A lone arginine stands among glutamates on one face of our target, a minor tail protein. Beside this charged patch runs a strand of mostly small side chains, with backbone groups available for hydrogen bonding. Let's follow a series of nanobody variants across this surface and see how they rank.

Here is the target: MNFFRGDAPYALTVAYTVPASNTAIVTNIVAANPGTTAGSVTVRLGGVPILPTVGVAAQGVLTLEINQVLAEGEEIEVQGSGSTCALHISGVEVV

And here is the starting nanobody: QVQLQESGGGLVQPGGSLRLSCAASGFTFSRYRMYWVRQAPEKGLEWVSTIKSYGNETYYKDSVKGRFTVSRDNAKNTLYLQMNSLKPEDAAQYYCAKYDGKHPIDFESGFEYLYRGQGTQVTVSS

Predicted starting complex, target first:
């Protein structure tokens, strides 16, 4: 399942909220910087900054393989700064 | 289904105060971030305030900071907006709102996807 795919937005953005009676498991985060200067990405899971404005070098890629559980109402928040990075956040929703 | 019912609007003089309430049902209120948005005549929806599920983080539009206070009572499934030092530019229909969980939302955009109640009118006049 795709929780978020796109450029990391300049403003801190709520990209996903776990639906009623569901659990979400975030399994993969990719941040890729196609630019010529450094960029940074923020990803918060359940209000906790798993990626706290982490730098991504020019032409660099950051990849996390994880198993972070989100309960009903918990959110995925995303943000970027500097050179624009692409973000892909994937996982599963469990009923 | 999500149900939101706003109340507490009315007519006040500039500098006056009002306290808005929103009764919530049809979802587990205590687990979700909540929003106050407003709409003046012939204007689009405007974000006013946001409060996280535990009430520990609050956010305000710059023009209302220091005058408005958002709060929630999770035991009563109720959202509040205390509005002090009201100005004519604050006159609007005020809505309690819940994020749909799917469309990205920030402090400037995405408000058309929120679940809203019918609203409560705030009028500020001398």
């Amino acid at each position: 399942m795709n929780f978020f795919r796109g450029d990391a937005p300049y403003a801190l953005t709520v990209a996903y909220t776990v639906p009623a009676s569901n659990t979400a498991i975030v399994t993969n985060i990719v941040a890729a910087n196609p630019g010529t200067t450094a960029g940074s990405v923020t990803v918060r899971l359940g209000g906790v900054p798993i990626l706290p404005t982490v730098g991504v070098a020019a032409q660099g890629v950051l990849t996390l393989e994880i198993n972070q559980v989100l309960a009903e109402g918990e959110e995925i928040e995303v943000q970027g700064s500097g050179s624009t990075c692409a973000l892909h956040i994937s996982g599963v929703e469990v009923v | 289904q999500v149900q939101l019912q706003e109340s507490g609007g009315g007519l006040v003089q500039p500098g006056g105060s009002l306290r808005l309430s929103c009764a919530a049902s049809g979802f587990t209120f205590s687990r979700y971030r909540m929003y106050w948005v407003r709409q003046a005549p012939e204007k689009g929806l405007e974000w006013v305030s946001t409060i996280k599920s535990y009430g520990n983080e609050t956010y305000y539009k710059d023009s209302v900071k220091g005058r408005f206070t958002v709060s929630r009572d999770n035991a009563k499934n109720t959202l509040y907006l205390q509005m002090n030092s009201l100005k004519p530019e604050d006159a609007a229909q005020y809505y309690c709102a819940k994020y749909d969980g799917k469309h990205p939302i920030d402090f400037e955009s995405g408000f058309e996807y929120l679940y809203r109640g019918q609203g409560t009118q705030v009028t500020v006049s001398s």

Every effect on binding you will meet comes from computation, as does every structure, and none is measured. Residues are numbered sequentially along each chain, not by an antibody convention.

That arginine is the target's Arg44, and at the start it pairs with the binder's Glu57. The binder's Arg33 and Lys52 face the neighbouring glutamates, Tyr32 in CDR1 rests against target Thr17, Glu72 and Gly73, and CDR3 lies along the strand. Each trial alters the best variant so far, which we will call the working design, and is compared with it.

## Trial 1: Thr28Tyr

We begin in CDR1 with Thr28Tyr, which scores below the starting design. The threonine hydrogen-bonds to target Glu72, whereas the tyrosine variant cannot be placed reliably on the target. Both side chains carry a hydroxyl, but a large ring may hold it too far out for the same bond. We keep threonine.

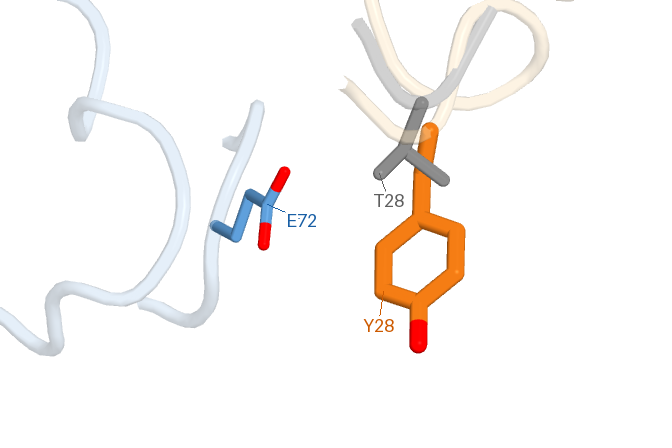
Thr28Tyr beside target Glu72, with the old side chain in gray, the new one in orange and the target residue in blue. The close-ups each come from a single predicted structure, whose polar contacts are dashed; a bond that most other predictions lack is treated as absent in the text.

## Trial 2: Arg33Ser and Tyr99Asn

Arg33Ser in CDR1 and Tyr99Asn in CDR3 are together predicted to be beneficial. Position 33 trades salt bridges to target Glu75 and Glu77 for a hydrogen bond to Glu75, and the binder's Lys52 now bridges to Glu75 as well as Glu77. Tyr99 leans on target Val14 and Thr17 and bonds to the Val14 backbone, while asparagine simply hydrogen-bonds to Thr17.

There are costs: binder Thr28 loses its bond to target Glu72, and binder Gly101 its backbone bond to Thr17. Smaller polar side chains may let the surfaces settle more comfortably, though we cannot divide the credit. Both substitutions enter the working design.

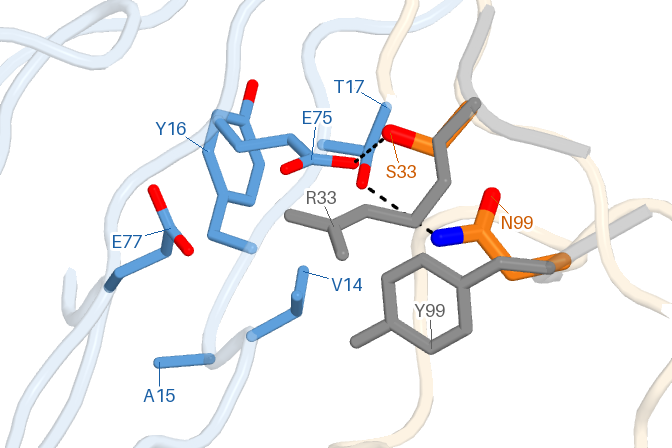
Arg33Ser and Tyr99Asn with target Val14 through Thr17, Glu75 and Glu77.

## Trial 3: Ile105Tyr

With Ile105Tyr in CDR3, predicted binding is reduced. Isoleucine pairs its backbone with that of target Val14, but tyrosine keeps no consistent contact. The backbone atoms are the same in both, so the bulkier side chain presumably changes how the loop sits. Isoleucine stays.

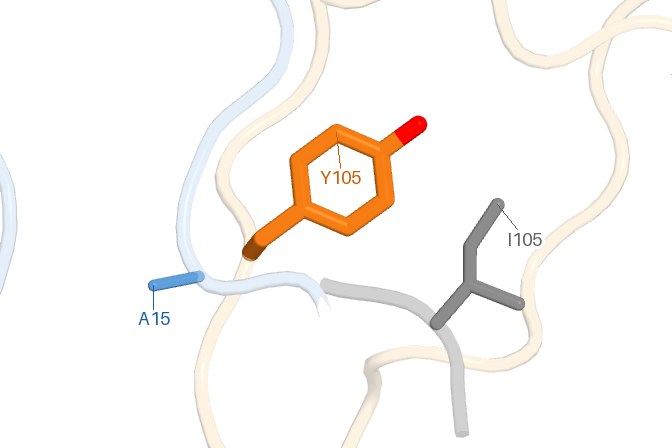
Ile105Tyr near target Ala15, with the old binder laid onto the new pose.

## Trial 4: Lys52Ser and Asn99Arg

Next come Lys52Ser in CDR2 and Asn99Arg in CDR3, and the pair scores far below the working design. No trustworthy complex emerges, so we reason from what is removed: the lysine's salt bridges to target Glu75 and Glu77, and the asparagine's hydrogen bond to Thr17. Serine lacks the charge and reach of lysine, and arginine may be too long for the space by the strand. Either could be responsible, and neither is kept.

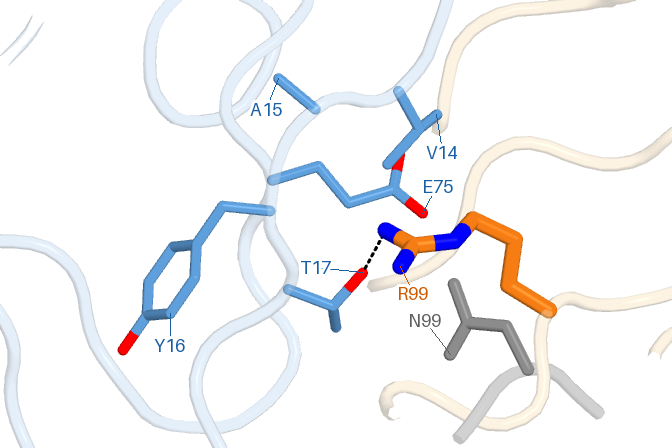
Asn99Arg with target Val14 through Thr17 and Glu75.

## Trial 5: Arg31His and Gly101Asn

The combination of Arg31His in CDR1 and Gly101Asn in CDR3 underperforms in silico. Where arginine lies against target Glu72, histidine hydrogen-bonds to its backbone. Where glycine only grazes target Tyr16 and Thr17, asparagine presses against Thr17 and Pro19. Meanwhile the binder's Thr28 regains its bond to Glu72, and Tyr32 loses its own.

Notice that new contacts need not add up to a better interface. The lost Tyr32 bond may matter more, but we cannot assign the effect to either substitution, and both are dropped.

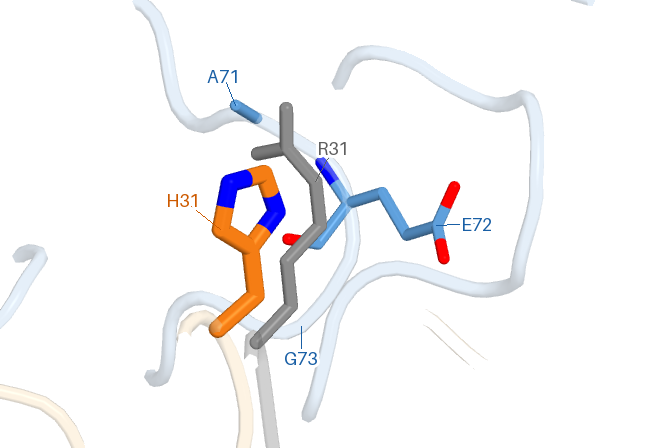
Arg31His beside target Ala71, Glu72 and Gly73.

## Trial 6: Tyr54Gln

For Tyr54Gln in CDR2, the predicted effect is positive. The tyrosine rests on target Gly46 and Gly47 and hydrogen-bonds to Glu75 and Glu77, whereas glutamine holds on to nothing steadily. Those losses do not explain a gain. Perhaps withdrawing the ring lets the rest of the binder sit better. We carry Gln54 forward.

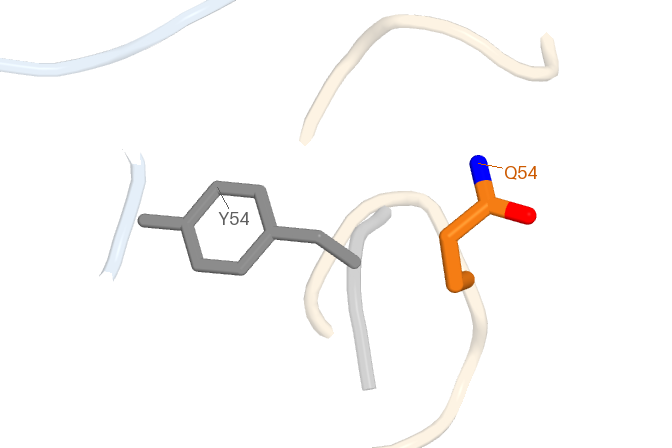
Tyr54Gln, with the old binder laid onto the new pose and no target residue close enough to draw.

## Trial 7: Gly101Gln

Back in CDR3, Gly101Gln is predicted to be strongly deleterious. In the working design, the glycine once again shares a backbone hydrogen bond with target Thr17. With glutamine, the binder's placement becomes uncertain. Glycine permits close approach and backbone angles that other residues find costly, and this loop plausibly needs one or both. We leave it in place.

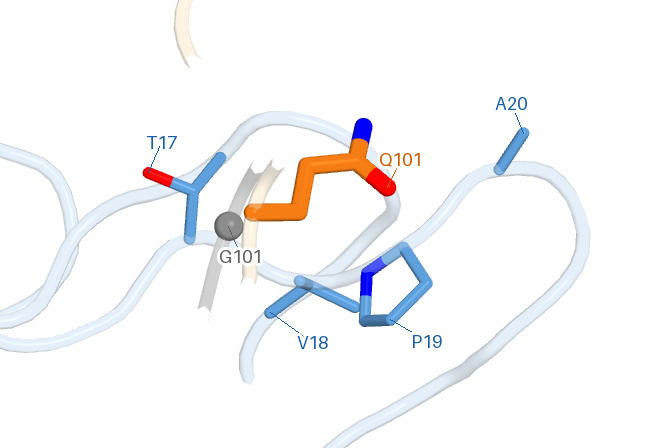
Gly101Gln with target Thr17, Val18, Pro19 and Ala20.

## Trial 8: Asp106Asn

Now take Asp106Asn, also in CDR3: predicted binding is greatly improved. Both side chains nestle against target Ala11 and Thr13, but asparagine adds a hydrogen bond to Thr13. The amide keeps almost the same shape, can donate a hydrogen bond as well as accept one, and probably avoids the cost of partly burying a charge against uncharged residues. Asn106 joins the working design.

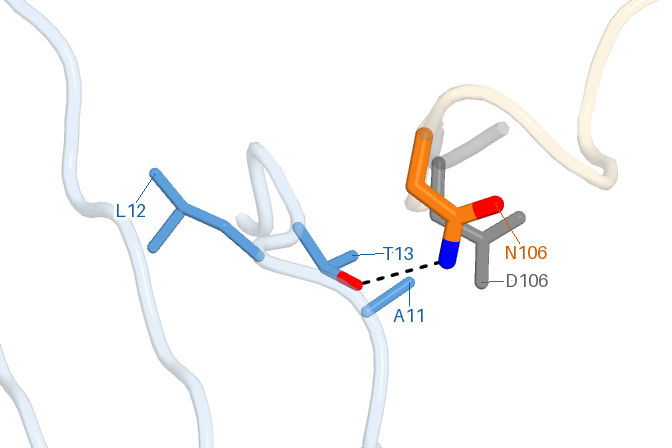
Asp106Asn beside target Ala11, Leu12 and Thr13.

## Trial 9: Phe107Tyr and Phe111Val

Two CDR3 substitutions, Phe107Tyr and Phe111Val, together score below the working design. Either ring at 107 touches target Ala11, and neither residue at 111 has a lasting contact with the target. The visible change is elsewhere, as the binder's Ile105 stops packing against target Val14. That suggests an indirect shift in the loop, although this trial alone cannot say which substitution causes it. Both phenylalanines remain.

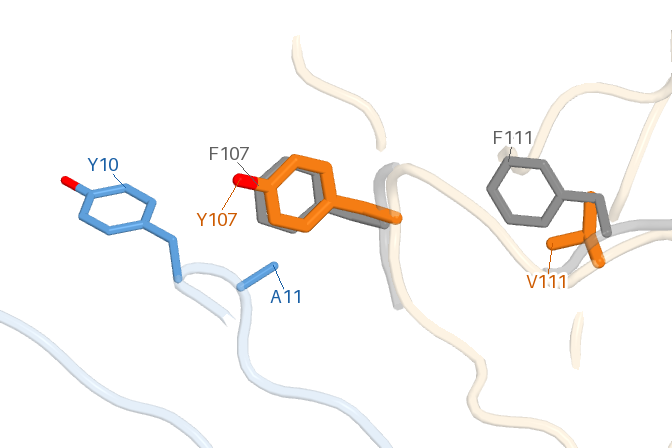
Phe107Tyr and Phe111Val with target Tyr10 and Ala11.

## Trial 10: Ser33Thr and Asn106Arg

When Ser33Thr in CDR1 accompanies Asn106Arg in CDR3, the predicted effect is strongly negative. The serine's bond to target Glu75 and the asparagine's fit against Ala11 and Thr13 give way to a complex too uncertain to interpret. Threonine's extra methyl could crowd its site, and arginine brings length and charge to a small neutral patch. We cannot separate these possibilities, and we take neither substitution forward.

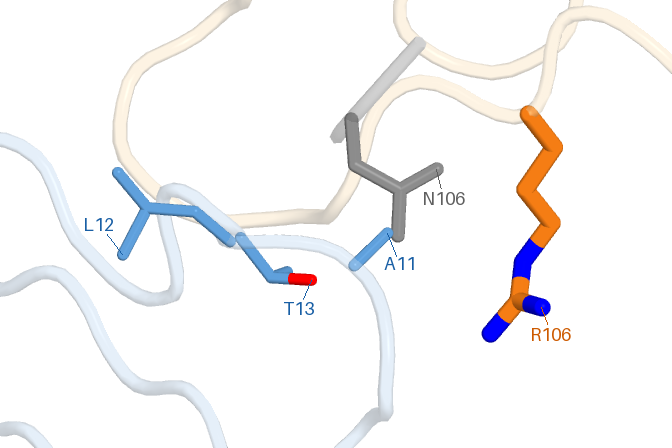
Asn106Arg near target Ala11, Leu12 and Thr13, with the variant laid onto the earlier design's pose.

## Trial 11: Ile105Tyr

We revisit Ile105Tyr, now alongside Gln54 and Asn106, and it again underperforms in silico. This time the backbone hydrogen bond to target Val14 survives, but the packing against that valine is lost. A branched aliphatic side chain seems to fit here in a way that a flat ring does not. The working design retains isoleucine.

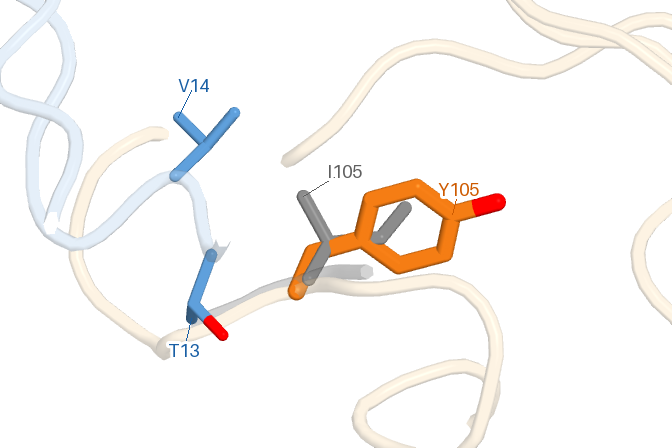
Ile105Tyr beside target Thr13 and Val14.

## Trial 12: Tyr59Asn

Tyr59Asn in CDR2 outperforms the working design in silico. Tyrosine just brushes target Arg44, and asparagine has no regular partner, so look further afield. The binder's Glu108 gains a hydrogen bond to target Tyr10. Like charges also draw closer, with binder Lys52 near target Arg44 and binder Glu57 near target Glu77. The binder may be shifting into a position whose benefits outweigh those repulsions. We adopt Asn59.

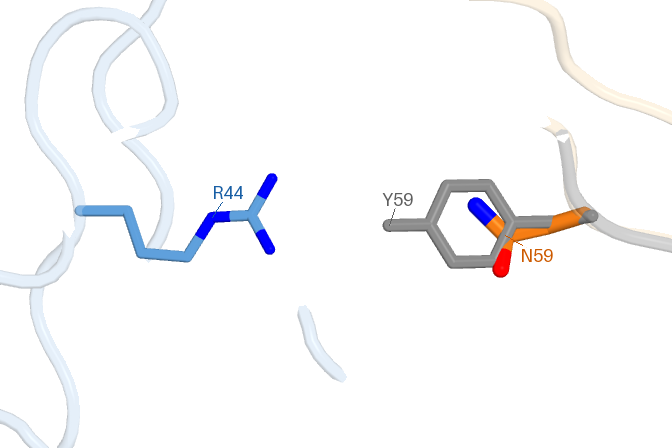
Tyr59Asn with target Arg44.

## Trial 13: Phe107Tyr

On its own, Phe107Tyr is predicted to be about neutral. Both rings lie against target Ala11, and the hydroxyl adds no contact. This points to Phe111Val as the likelier problem in trial 9, perhaps through lost support for CDR3, though the working design has changed since then. We stay with phenylalanine.

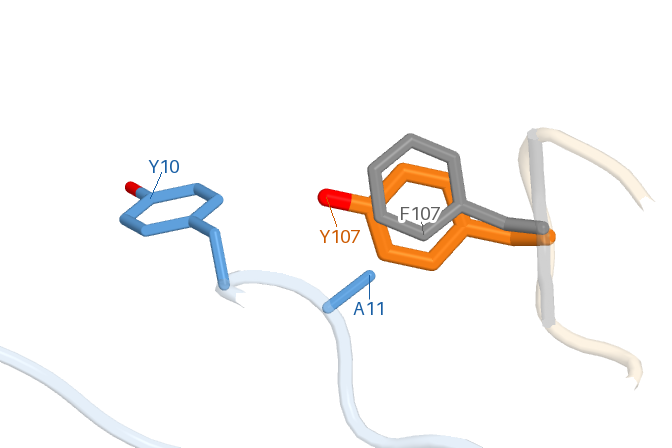
Phe107Tyr beside target Tyr10 and Ala11.

## Trial 14: Lys52Ala

With Lys52Ala in CDR2, predicted binding is sharply reduced. Lysine bridges target Glu75 and Glu77, and without it no dependable bound arrangement appears. Alanine would relieve any repulsion from target Arg44, but the salt bridges seem to count for much more. That reading also fits trial 4, which removes the same charge. Lys52 is retained.

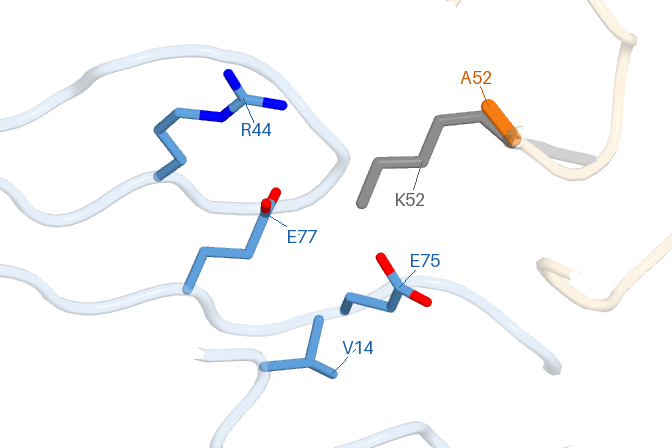
Lys52Ala with target Val14, Arg44, Glu75 and Glu77, the variant laid onto the earlier design's pose.

## Trial 15: Arg31Tyr

In CDR1, Arg31Tyr scores far below the working design. Both side chains rest against target Glu72, so the local contact tells us little. Over in CDR3, however, Gly101 loses its backbone bond to target Thr17, and Glu108 loses both its bond and its packing with target Tyr10. A flexible, positive side chain beside Glu72 may help orient the whole binder, which would also fit the histidine variant in trial 5. We keep arginine.

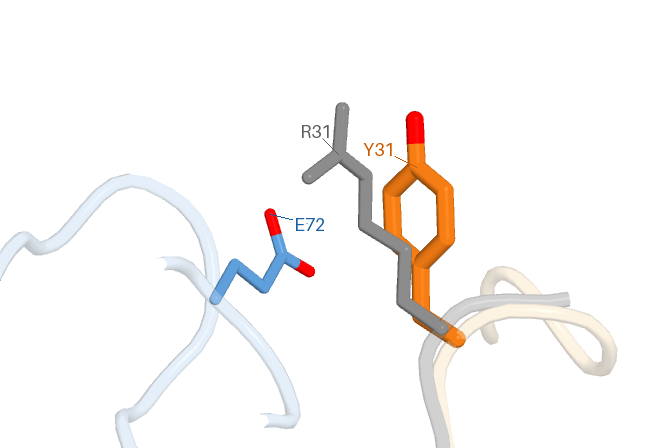
Arg31Tyr beside target Glu72.

## Trial 16: Ile105Asn

The CDR3 substitution Ile105Asn is predicted to be deleterious. Asparagine preserves the backbone bond to target Val14 but gives up the packing. The binder's Pro104 now touches target Ala15, while its Glu108 lets go of target Tyr10. Since both a small amide and a large ring fall short, position 105 appears to need isoleucine's shape and hydrophobicity together. The working design is unchanged.

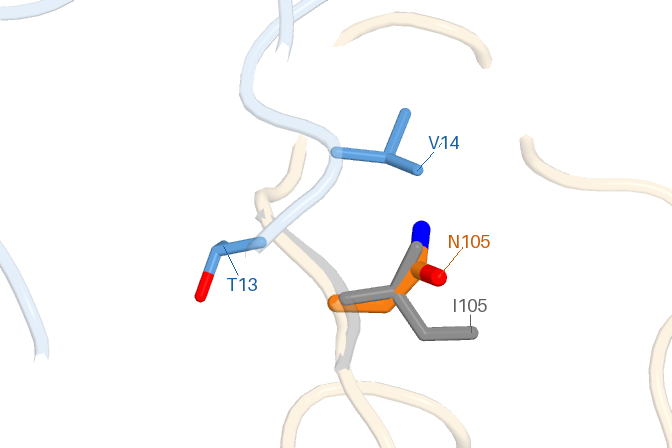
Ile105Asn beside target Thr13 and Val14.

## What this target wants

The best design overall comes from trial 12. It carries Arg33Ser, Tyr54Gln, Tyr59Asn, Tyr99Asn and Asp106Asn, scores far above the start, and has a confidently predicted interface.

Here is its sequence: QVQLQESGGGLVQPGGSLRLSCAASGFTFSRYSMYWVRQAPEKGLEWVSTIKSQGNETNYKDSVKGRFTVSRDNAKNTLYLQMNSLKPEDAAQYYCAKNDGKHPINFESGFEYLYRGQGTQVTVSS

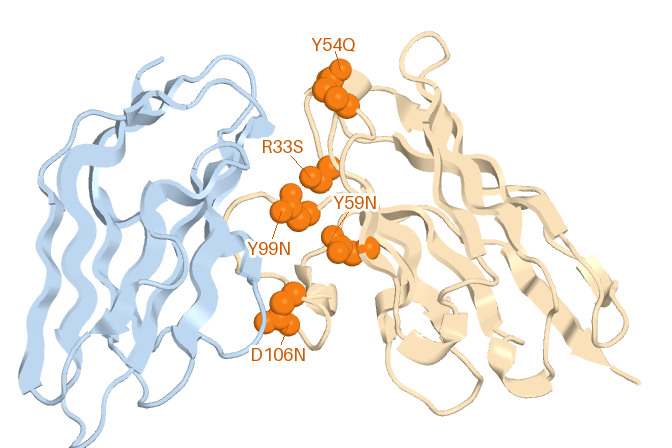
The whole final complex, with the target in pale blue, the binder in pale orange and the side chains that differ from the start as orange spheres.

So what should you take away? Along the target's strand, the predictions favor a CDR3 that pairs backbone to backbone, with glycine at 101 opposite Thr17 and a branched, hydrophobic isoleucine at 105 opposite Val14. They favor a neutral amide at binder position 106, against target Ala11 and Thr13, which gives the largest predicted gain of any step. Either phenylalanine or tyrosine serves at 107, and Glu108 extends the interface to target Tyr10.

At the charged patch, they favor a binder with Lys52 bridging target Glu75 and Glu77, and with Arg31 beside target Glu72. The binder's Tyr32 and Glu57 also make contacts here, though neither is varied. Short polar residues at 33 and 99 are favored as a pair, and amides are preferred to tyrosines at 54 and 59, where they make no steady contact.

Finally, the predictions argue against removing the binder's positive charge at 31 or 52, adding a side chain at 101, or placing tyrosine at 28. They also disfavor tyrosine or asparagine at 105 and aspartate at 106. Arginine at 99 or 106, threonine at 33 and valine at 111 deserve caution too, although each appears only in combination with another substitution.